# Minibinder designs against MoaE

The target was molybdenum cofactor biosynthesis protein MoaE from Aphanocapsa feldmannii.

Target sequence: MQPPSRLDLDLALCDRPFAPYPLLAQWSGGDWAAEAHFIGRMRGVGERGQDLQALEVEHYPGMTERMLEALAREEAARCGARRILLRHCVGQVAPGEAIVLLAVAAERRGQAIETCRRLLERLKHDAPFWKKEVGPAGQHWVRTNSGYEPSSGPLAPL

Starting binder: GVEEVRVQPDPDQDDPLPVTATVLSVDGDTFTLRVKLADDPSDEDAEEIDAVAEYPFPADDGGMWFHLKVTYRGQRYNVFGKVRD

This is the structural model for those sequences.
Amino acid sequence: MQPPSRLDLDLALCDRPFAPYPLLAQWSGGDWAAEAHFIGRMRGVGERGQDLQALEVEHYPGMTERMLEALAREEAARCGARRILLRHCVGQVAPGEAIVLLAVAAERRGQAIETCRRLLERLKHDAPFWKKEVGPAGQHWVRTNSGYEPSSGPLAPL
Amino acid sequence: GVEEVRVQPDPDQDDPLPVTATVLSVDGDTFTLRVKLADDPSDEDAEEIDAVAEYPFPADDGGMWFHLKVTYRGQRYNVFGKVRD
Repeated sequence: MQPPSRLDLDLALCDRPFAPYPLLAQWSGGDWAAEAHFIGRMRGVGERGQDLQALEVEHYPGMTERMLEALAREEAARCGARRILLRHCVGQVAPGEAIVLLAVAAERRGQAIETCRRLLERLKHDAPFWKKEVGPAGQHWVRTNSGYEPSSGPLAPL
Repeated sequence: GVEEVRVQPDPDQDDPLPVTATVLSVDGDTFTLRVKLADDPSDEDAEEIDAVAEYPFPADDGGMWFHLKVTYRGQRYNVFGKVRD
């Protein structure tokens, strides 16, 4: 008999703007002593310094939710997370609006922080999102997962 | 057959080396795919790569979704798609 899963996963894609803090307020607390939270928001200025009007987030319908769930469960098992709240936008996002909300609860701070860090890297590198910046100067797809070197893989040991 | 193949980064993006992916064959027992990545999909000399799918996922319509991580000309690409019998 395999032990039952202990992960409480609350995951959704959002095709409308969502508010991170009310979601966190409802989710936060409970039996676990450590939490880590991350909010990613759309910038008003693109990677080349241009003004932005929107970020368009395409994804692979049907696959995306299954992939995000698998990534979350894998990293939680690896790092010891007990609860995860994950929200990710799809469709159009305006400057200042949330792109992603990730919250992780665990018994210990290292488990919560490491799960949060690793899962964000997995979302950047393994999730089927395609992001296009839109502004008065034109449109272009976000070419790479910024700030990550390809030779080091999705995650490096701490 | 194979359908709905998309590459990350998208080949329509401006500055990157845009590539397309063509799945040439699937070994259903190991879910290993033979894939051609190319700047020009008609390039007959393009390199063919064998890759094992990440987390194949059943689709509601009886097909299987797949995720491949492949390296082409020193860059990493994700290939997403669906296999249908």

All structures and outcomes here were computational predictions, not assay results.

## 1. F80L

The modeled complex suggested that F80L loosened binding relative to the starting template. Like Phe80, the leucine packed from its strand against target Tyr60, Met63, Pro128 and Trp130, but a smaller, nonaromatic side chain probably filled this hydrophobic patch less well. Elsewhere, binder His67 left target Asp126, and binder Pro9 replaced Asp15 and Pro16 against target Arg143. The edit was dropped.

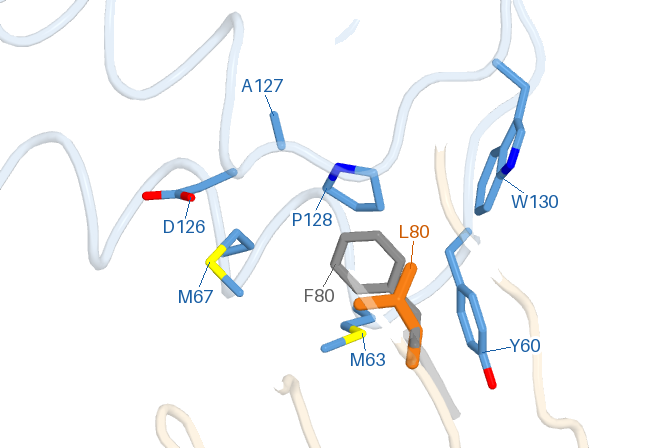
F80L near target Tyr60, Met63, Pro128 and Trp130, with the old side chain gray, the new one orange and target residues blue. The close-ups each come from a single predicted structure, whose polar contacts are dashed; the discussion ignores those that don't recur across predictions.

## 2. Q8I

When introduced into the template, Q8I was predicted to impair binding severely. Binder Gln8, on a strand, had hydrogen-bonded to the backbone of target Ala127 and Phe129 while resting against Trp130. Isoleucine has no polar side-chain group to make those bonds, a likely cause, although the new complex was too uncertain to interpret. Gln8 stayed.

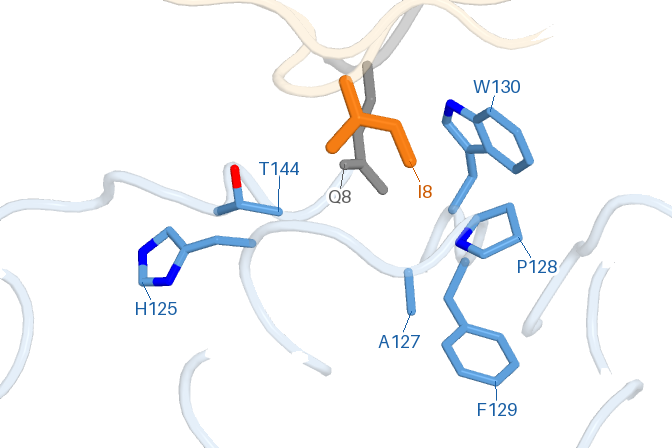
Q8I beside target Ala127, Phe129 and Trp130.

## 3. Q8K/K69G/F80W

The predicted effect of Q8K/K69G/F80W was weaker binding. In a shifted pose, binder Lys8 bonded to the backbone of target Lys124 and Ala127, giving up Phe129 and Trp130. Glycine at binder strand position 69 removed the salt bridge to target Asp126. Binder Trp80 kept the phenylalanine's partners and also reached target Asp126 and Ala127. The lost polar contacts may have outweighed the broader packing, but no edit could be blamed individually, and none was kept.

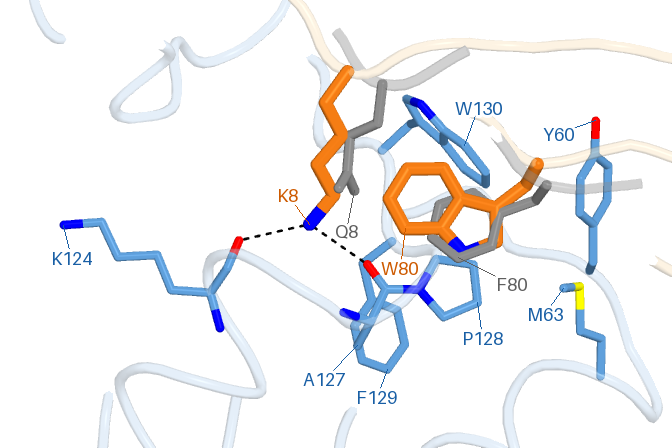
F80W and Q8K with target Tyr60, Met63, Lys124, Ala127, Phe129 and Trp130.

## 4. P9F

In the model, P9F loosened binding compared with the template. Binder Pro9, on the same strand as Gln8, had no stable partner, and the phenylalanine only grazed target Thr144. Binder Asp15 and Pro16 lost hold of target Arg143. The large ring apparently found no useful surface to bury against, and it was discarded.

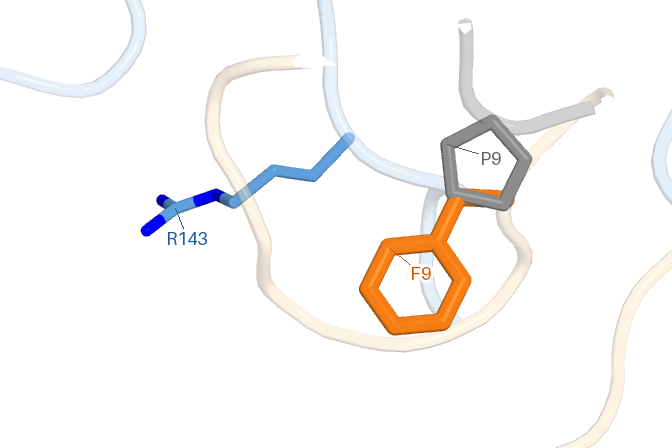
P9F near target Arg143.

## 5. W65F

Introducing W65F improved predicted binding. At this binder strand position, either ring lay against target Tyr60, Gly62 and Met63. The pose shifted, and binder Lys82 gained a backbone hydrogen bond with target Tyr60, suggesting that the smaller ring allowed a better fit. Binder Asp15 and Pro16 again left target Arg143, so those contacts appeared dispensable. This design became the template.

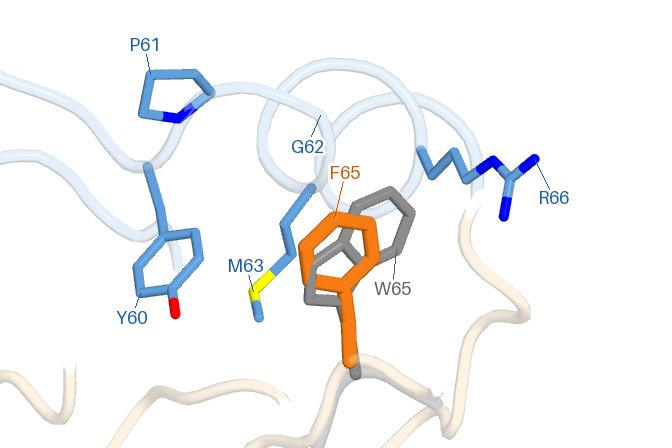
W65F beside target Tyr60, Gly62 and Met63.

## 6. R6A/Q8E

R6A/Q8E was expected to weaken binding greatly. Binder Arg6, on a strand, had formed a salt bridge with target Glu58 and leaned on Trp130; alanine did neither. Binder Glu8 still touched target Trp130 but traded the backbone bonds for one to Thr144, plausibly because a carboxylate cannot donate hydrogen bonds as an amide does. The pose moved, and binder Val7 lost its backbone bond with target Trp130. The edits' shares of the damage were unresolved, and both were dropped.

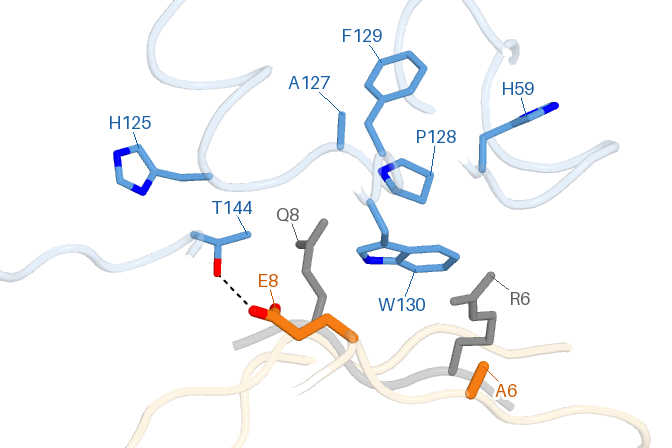
Q8E and R6A near target Ala127, Phe129, Trp130 and Thr144.

## 7. E4D

The modeled complex suggested that E4D loosened binding. This binder loop residue kept its backbone hydrogen bond with target Tyr60, but the shorter aspartate no longer packed against that residue. Farther away, binder Pro11 left target Lys124 and His125, and binder Asp12 lost its salt bridge to target Lys124. Glutamate's extra length may have helped seat the binder, and Glu4 was retained.

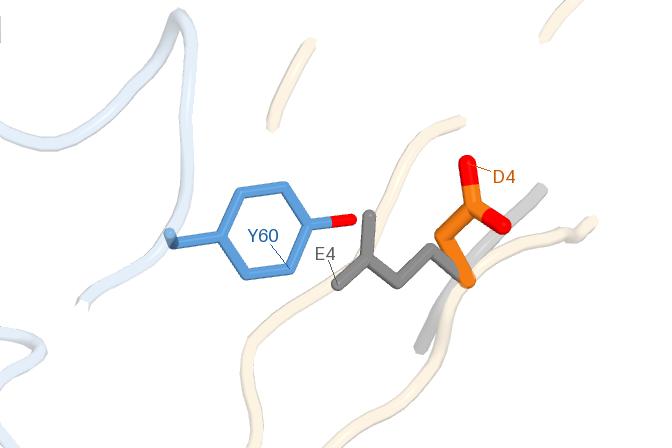
E4D beside target Tyr60.

## 8. Y55M/N78H

In the template, Y55M/N78H sharply impaired predicted binding. Both positions lay on binder strands. Tyr55 had packed against the target's helical Met67 and Glu74 and hydrogen-bonded to Glu74 and Arg122; methionine, lacking the ring and hydroxyl, made no lasting contact. Binder His78 preserved the asparagine's bond to the backbone of target His125 and also touched Asp126. The pose shifted as well. Losing the tyrosine seemed the likelier cause, though it was not tested alone. Neither edit was kept.

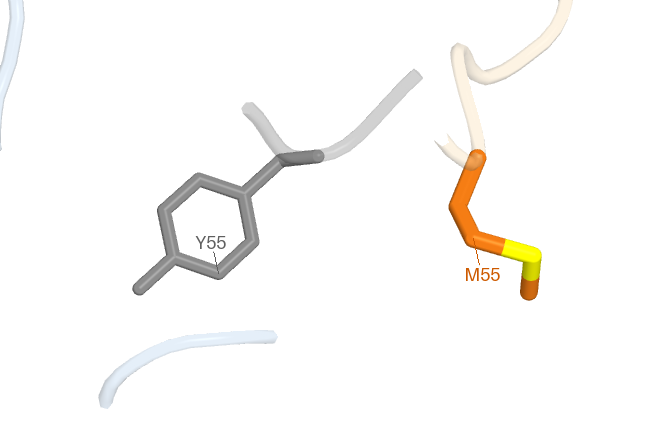
Y55M, with the old binder laid onto the new pose and no target residue close enough to draw.

## 9. P11D

The computed effect of P11D was to weaken binding. Binder Pro11 had rested its loop against target Lys124 and His125, whereas aspartate found no steady partner despite the nearby lysine. Binder Asp12 also lost its salt bridge, and binder Tyr55 its hydrogen bond to target Glu74. Proline's rigid, nonpolar ring probably both shaped the loop and supplied packing. The template was unchanged.

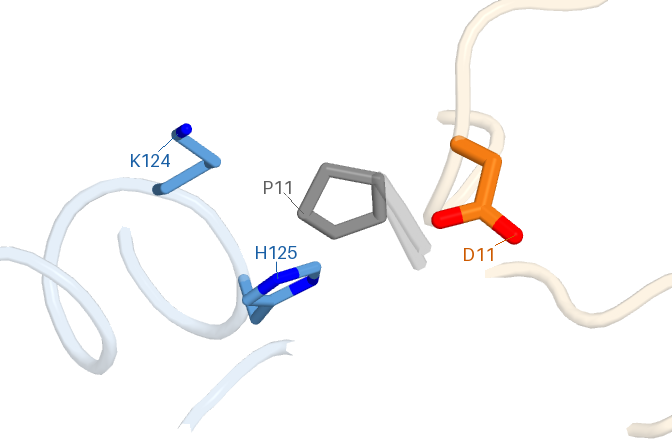
P11D near target Lys124 and His125.

## 10. E4F/P11V

The model indicated much looser binding with E4F/P11V. Binder Phe4 reproduced the glutamate's contacts with target Tyr60, but Val11 did not hold target Lys124 or His125. As the pose shifted, binder Asp12 lost its salt bridge, while binder Asp15 and Pro16 met target Trp141. Hydrophobicity alone seemed unable to replace the proline, although Phe4 could also have contributed. Both edits were discarded.

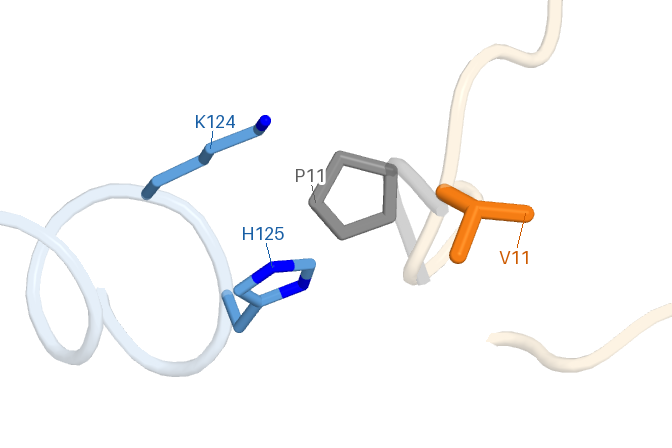
P11V near target Lys124 and His125.

## 11. F65L/K69R

Once introduced, F65L/K69R impaired modeled binding. Binder Leu65 kept target Met63 but lost Tyr60 and Gly62, while binder Arg69 maintained the salt bridge to target Asp126. The pose moved, and binder Glu4 and Pro11 lost their packing. The edits were not separated, but the contacts suggested that position 65 needed a flat ring to span its site. Phe65 and Lys69 remained.

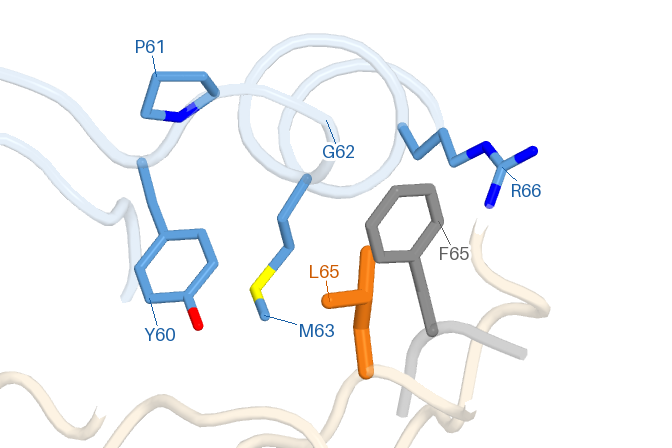
F65L beside target Tyr60, Gly62 and Met63.

## 12. Q13N/A51V

Q13N/A51V was predicted to strengthen binding. Neither binder loop position 13 nor strand position 51 had a stable target contact before or after, so contacts did not explain the gain. Valine generally suits strands better than alanine and may have steadied the fold. Both edits entered the template.

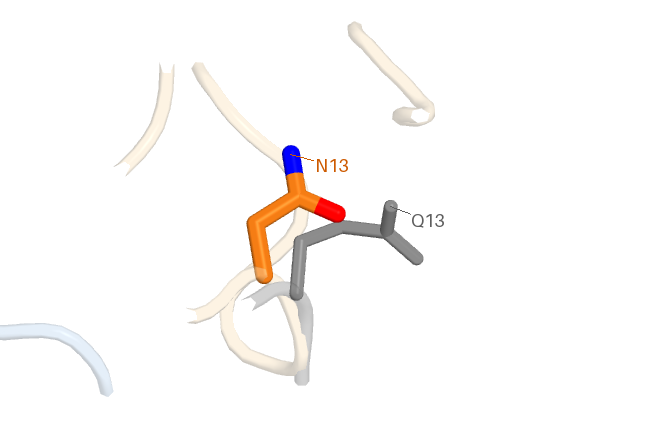
Q13N, with the old binder laid onto the new pose and no target residue near enough to show.

## 13. P9A/P56V/L68V

The modeled complex suggested that P9A/P56V/L68V tightened binding. These binder strand positions made no persistent target contact in either design. However, binder Phe57 gained packing against target Met63, and binder Asp60 formed a salt bridge with target Arg66. Replacing prolines, which cannot donate backbone hydrogen bonds, may have let the strands settle better, but no single edit could be credited. All were carried forward.

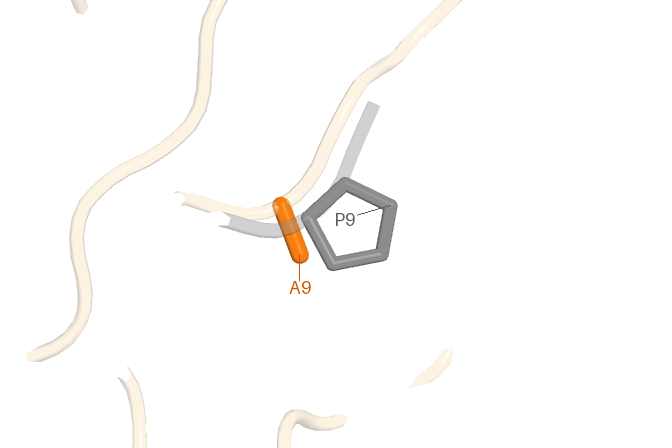
P9A, with no target residue within drawing range.

## 14. F57A/P58N/F80Y

Introduced together, F57A/P58N/F80Y greatly impaired predicted binding. Binder Phe57 had reached from its strand across target Met63, Arg66, Met67 and Ala70; alanine retained only Arg66. Binder Pro58 had a backbone hydrogen bond with that arginine, which Asn58 merely brushed. Binder Tyr80 kept its packing and added bonds to the backbone of target Asp126 and Ala127, but the pose shifted and binder Arg6 lost target Glu58. Uncovering the target helix was one plausible cause among several. No edit was retained.

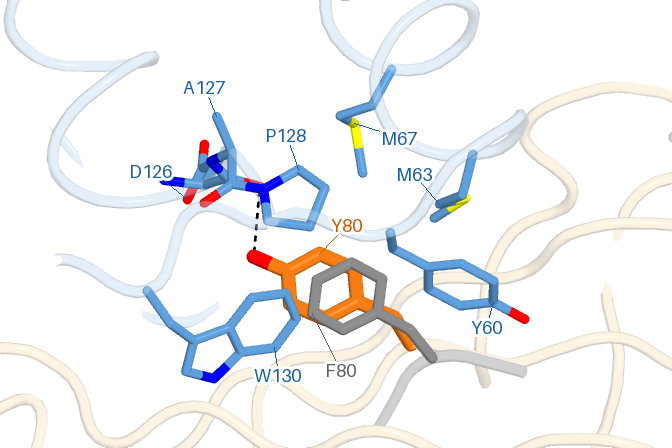
F80Y among target Tyr60, Met63, Asp126, Ala127, Pro128 and Trp130.

## 15. F57L

F57L left predicted binding about as it was. Binder Leu57 stayed against target Arg66 and Met67 but lost Met63 and Ala70, while binder Phe65 picked up target Arg66. A medium-sized hydrophobic side chain apparently covered enough of the helix. The template kept Phe57.

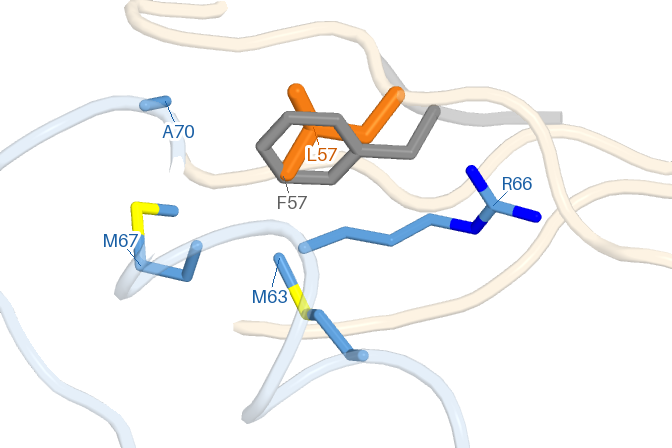
F57L beside target Met63, Arg66, Met67 and Ala70.

## Best design

Design 13 was the best overall, carrying P9A/Q13N/A51V/P56V/W65F/L68V. It had a confidently modeled interface and was predicted to bind far better than the starting binder.

Final sequence: GVEEVRVQADPDNDDPLPVTATVLSVDGDTFTLRVKLADDPSDEDAEEIDVVAEYVFPADDGGMFFHVKVTYRGQRYNVFGKVRD

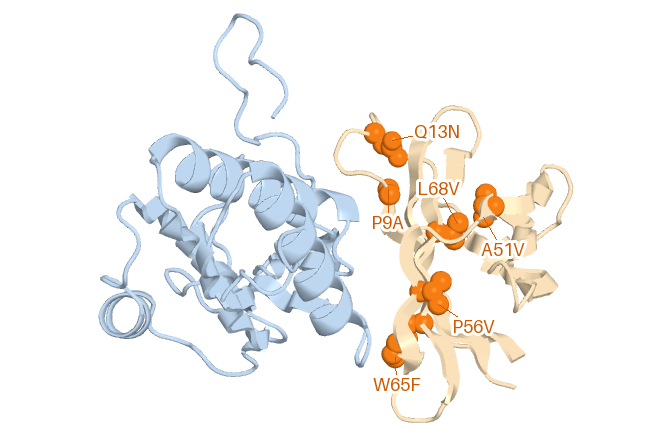
The final complex, with the target pale blue, the binder pale orange and side chains that differ from the start as orange spheres.

## What the target wanted from a binder

The predictions favored hydrophobic cover around target Tyr60, Met63 and Met67. Phenylalanine did best at binder positions 65 and 80, and position 57 accepted phenylalanine or leucine. Designs with binder Tyr55 were also favored, its ring packing on the target helix and its hydroxyl suiting Glu74 and Arg122.

Along the target's Ala127 to Trp130 stretch, the models preferred an amide at binder Gln8, beside Val7's backbone bond. The favored polar contacts also included binder Arg6 with target Glu58, binder Asp60 with target Arg66, binder Lys69 with target Asp126 and binder Asn78 with target His125, though none of these was tested alone. In the binder's loops, Glu4 and Pro11 were preferred.

The predictions argued against isoleucine at binder position 8, a bulky ring at 9, aspartate at 4 or 11 and leucine at 80, and less directly against stripping the side chains at 6, 55 and 57. They favored preserving those contacts while tuning the ring size at 65 and adjusting positions outside the interface.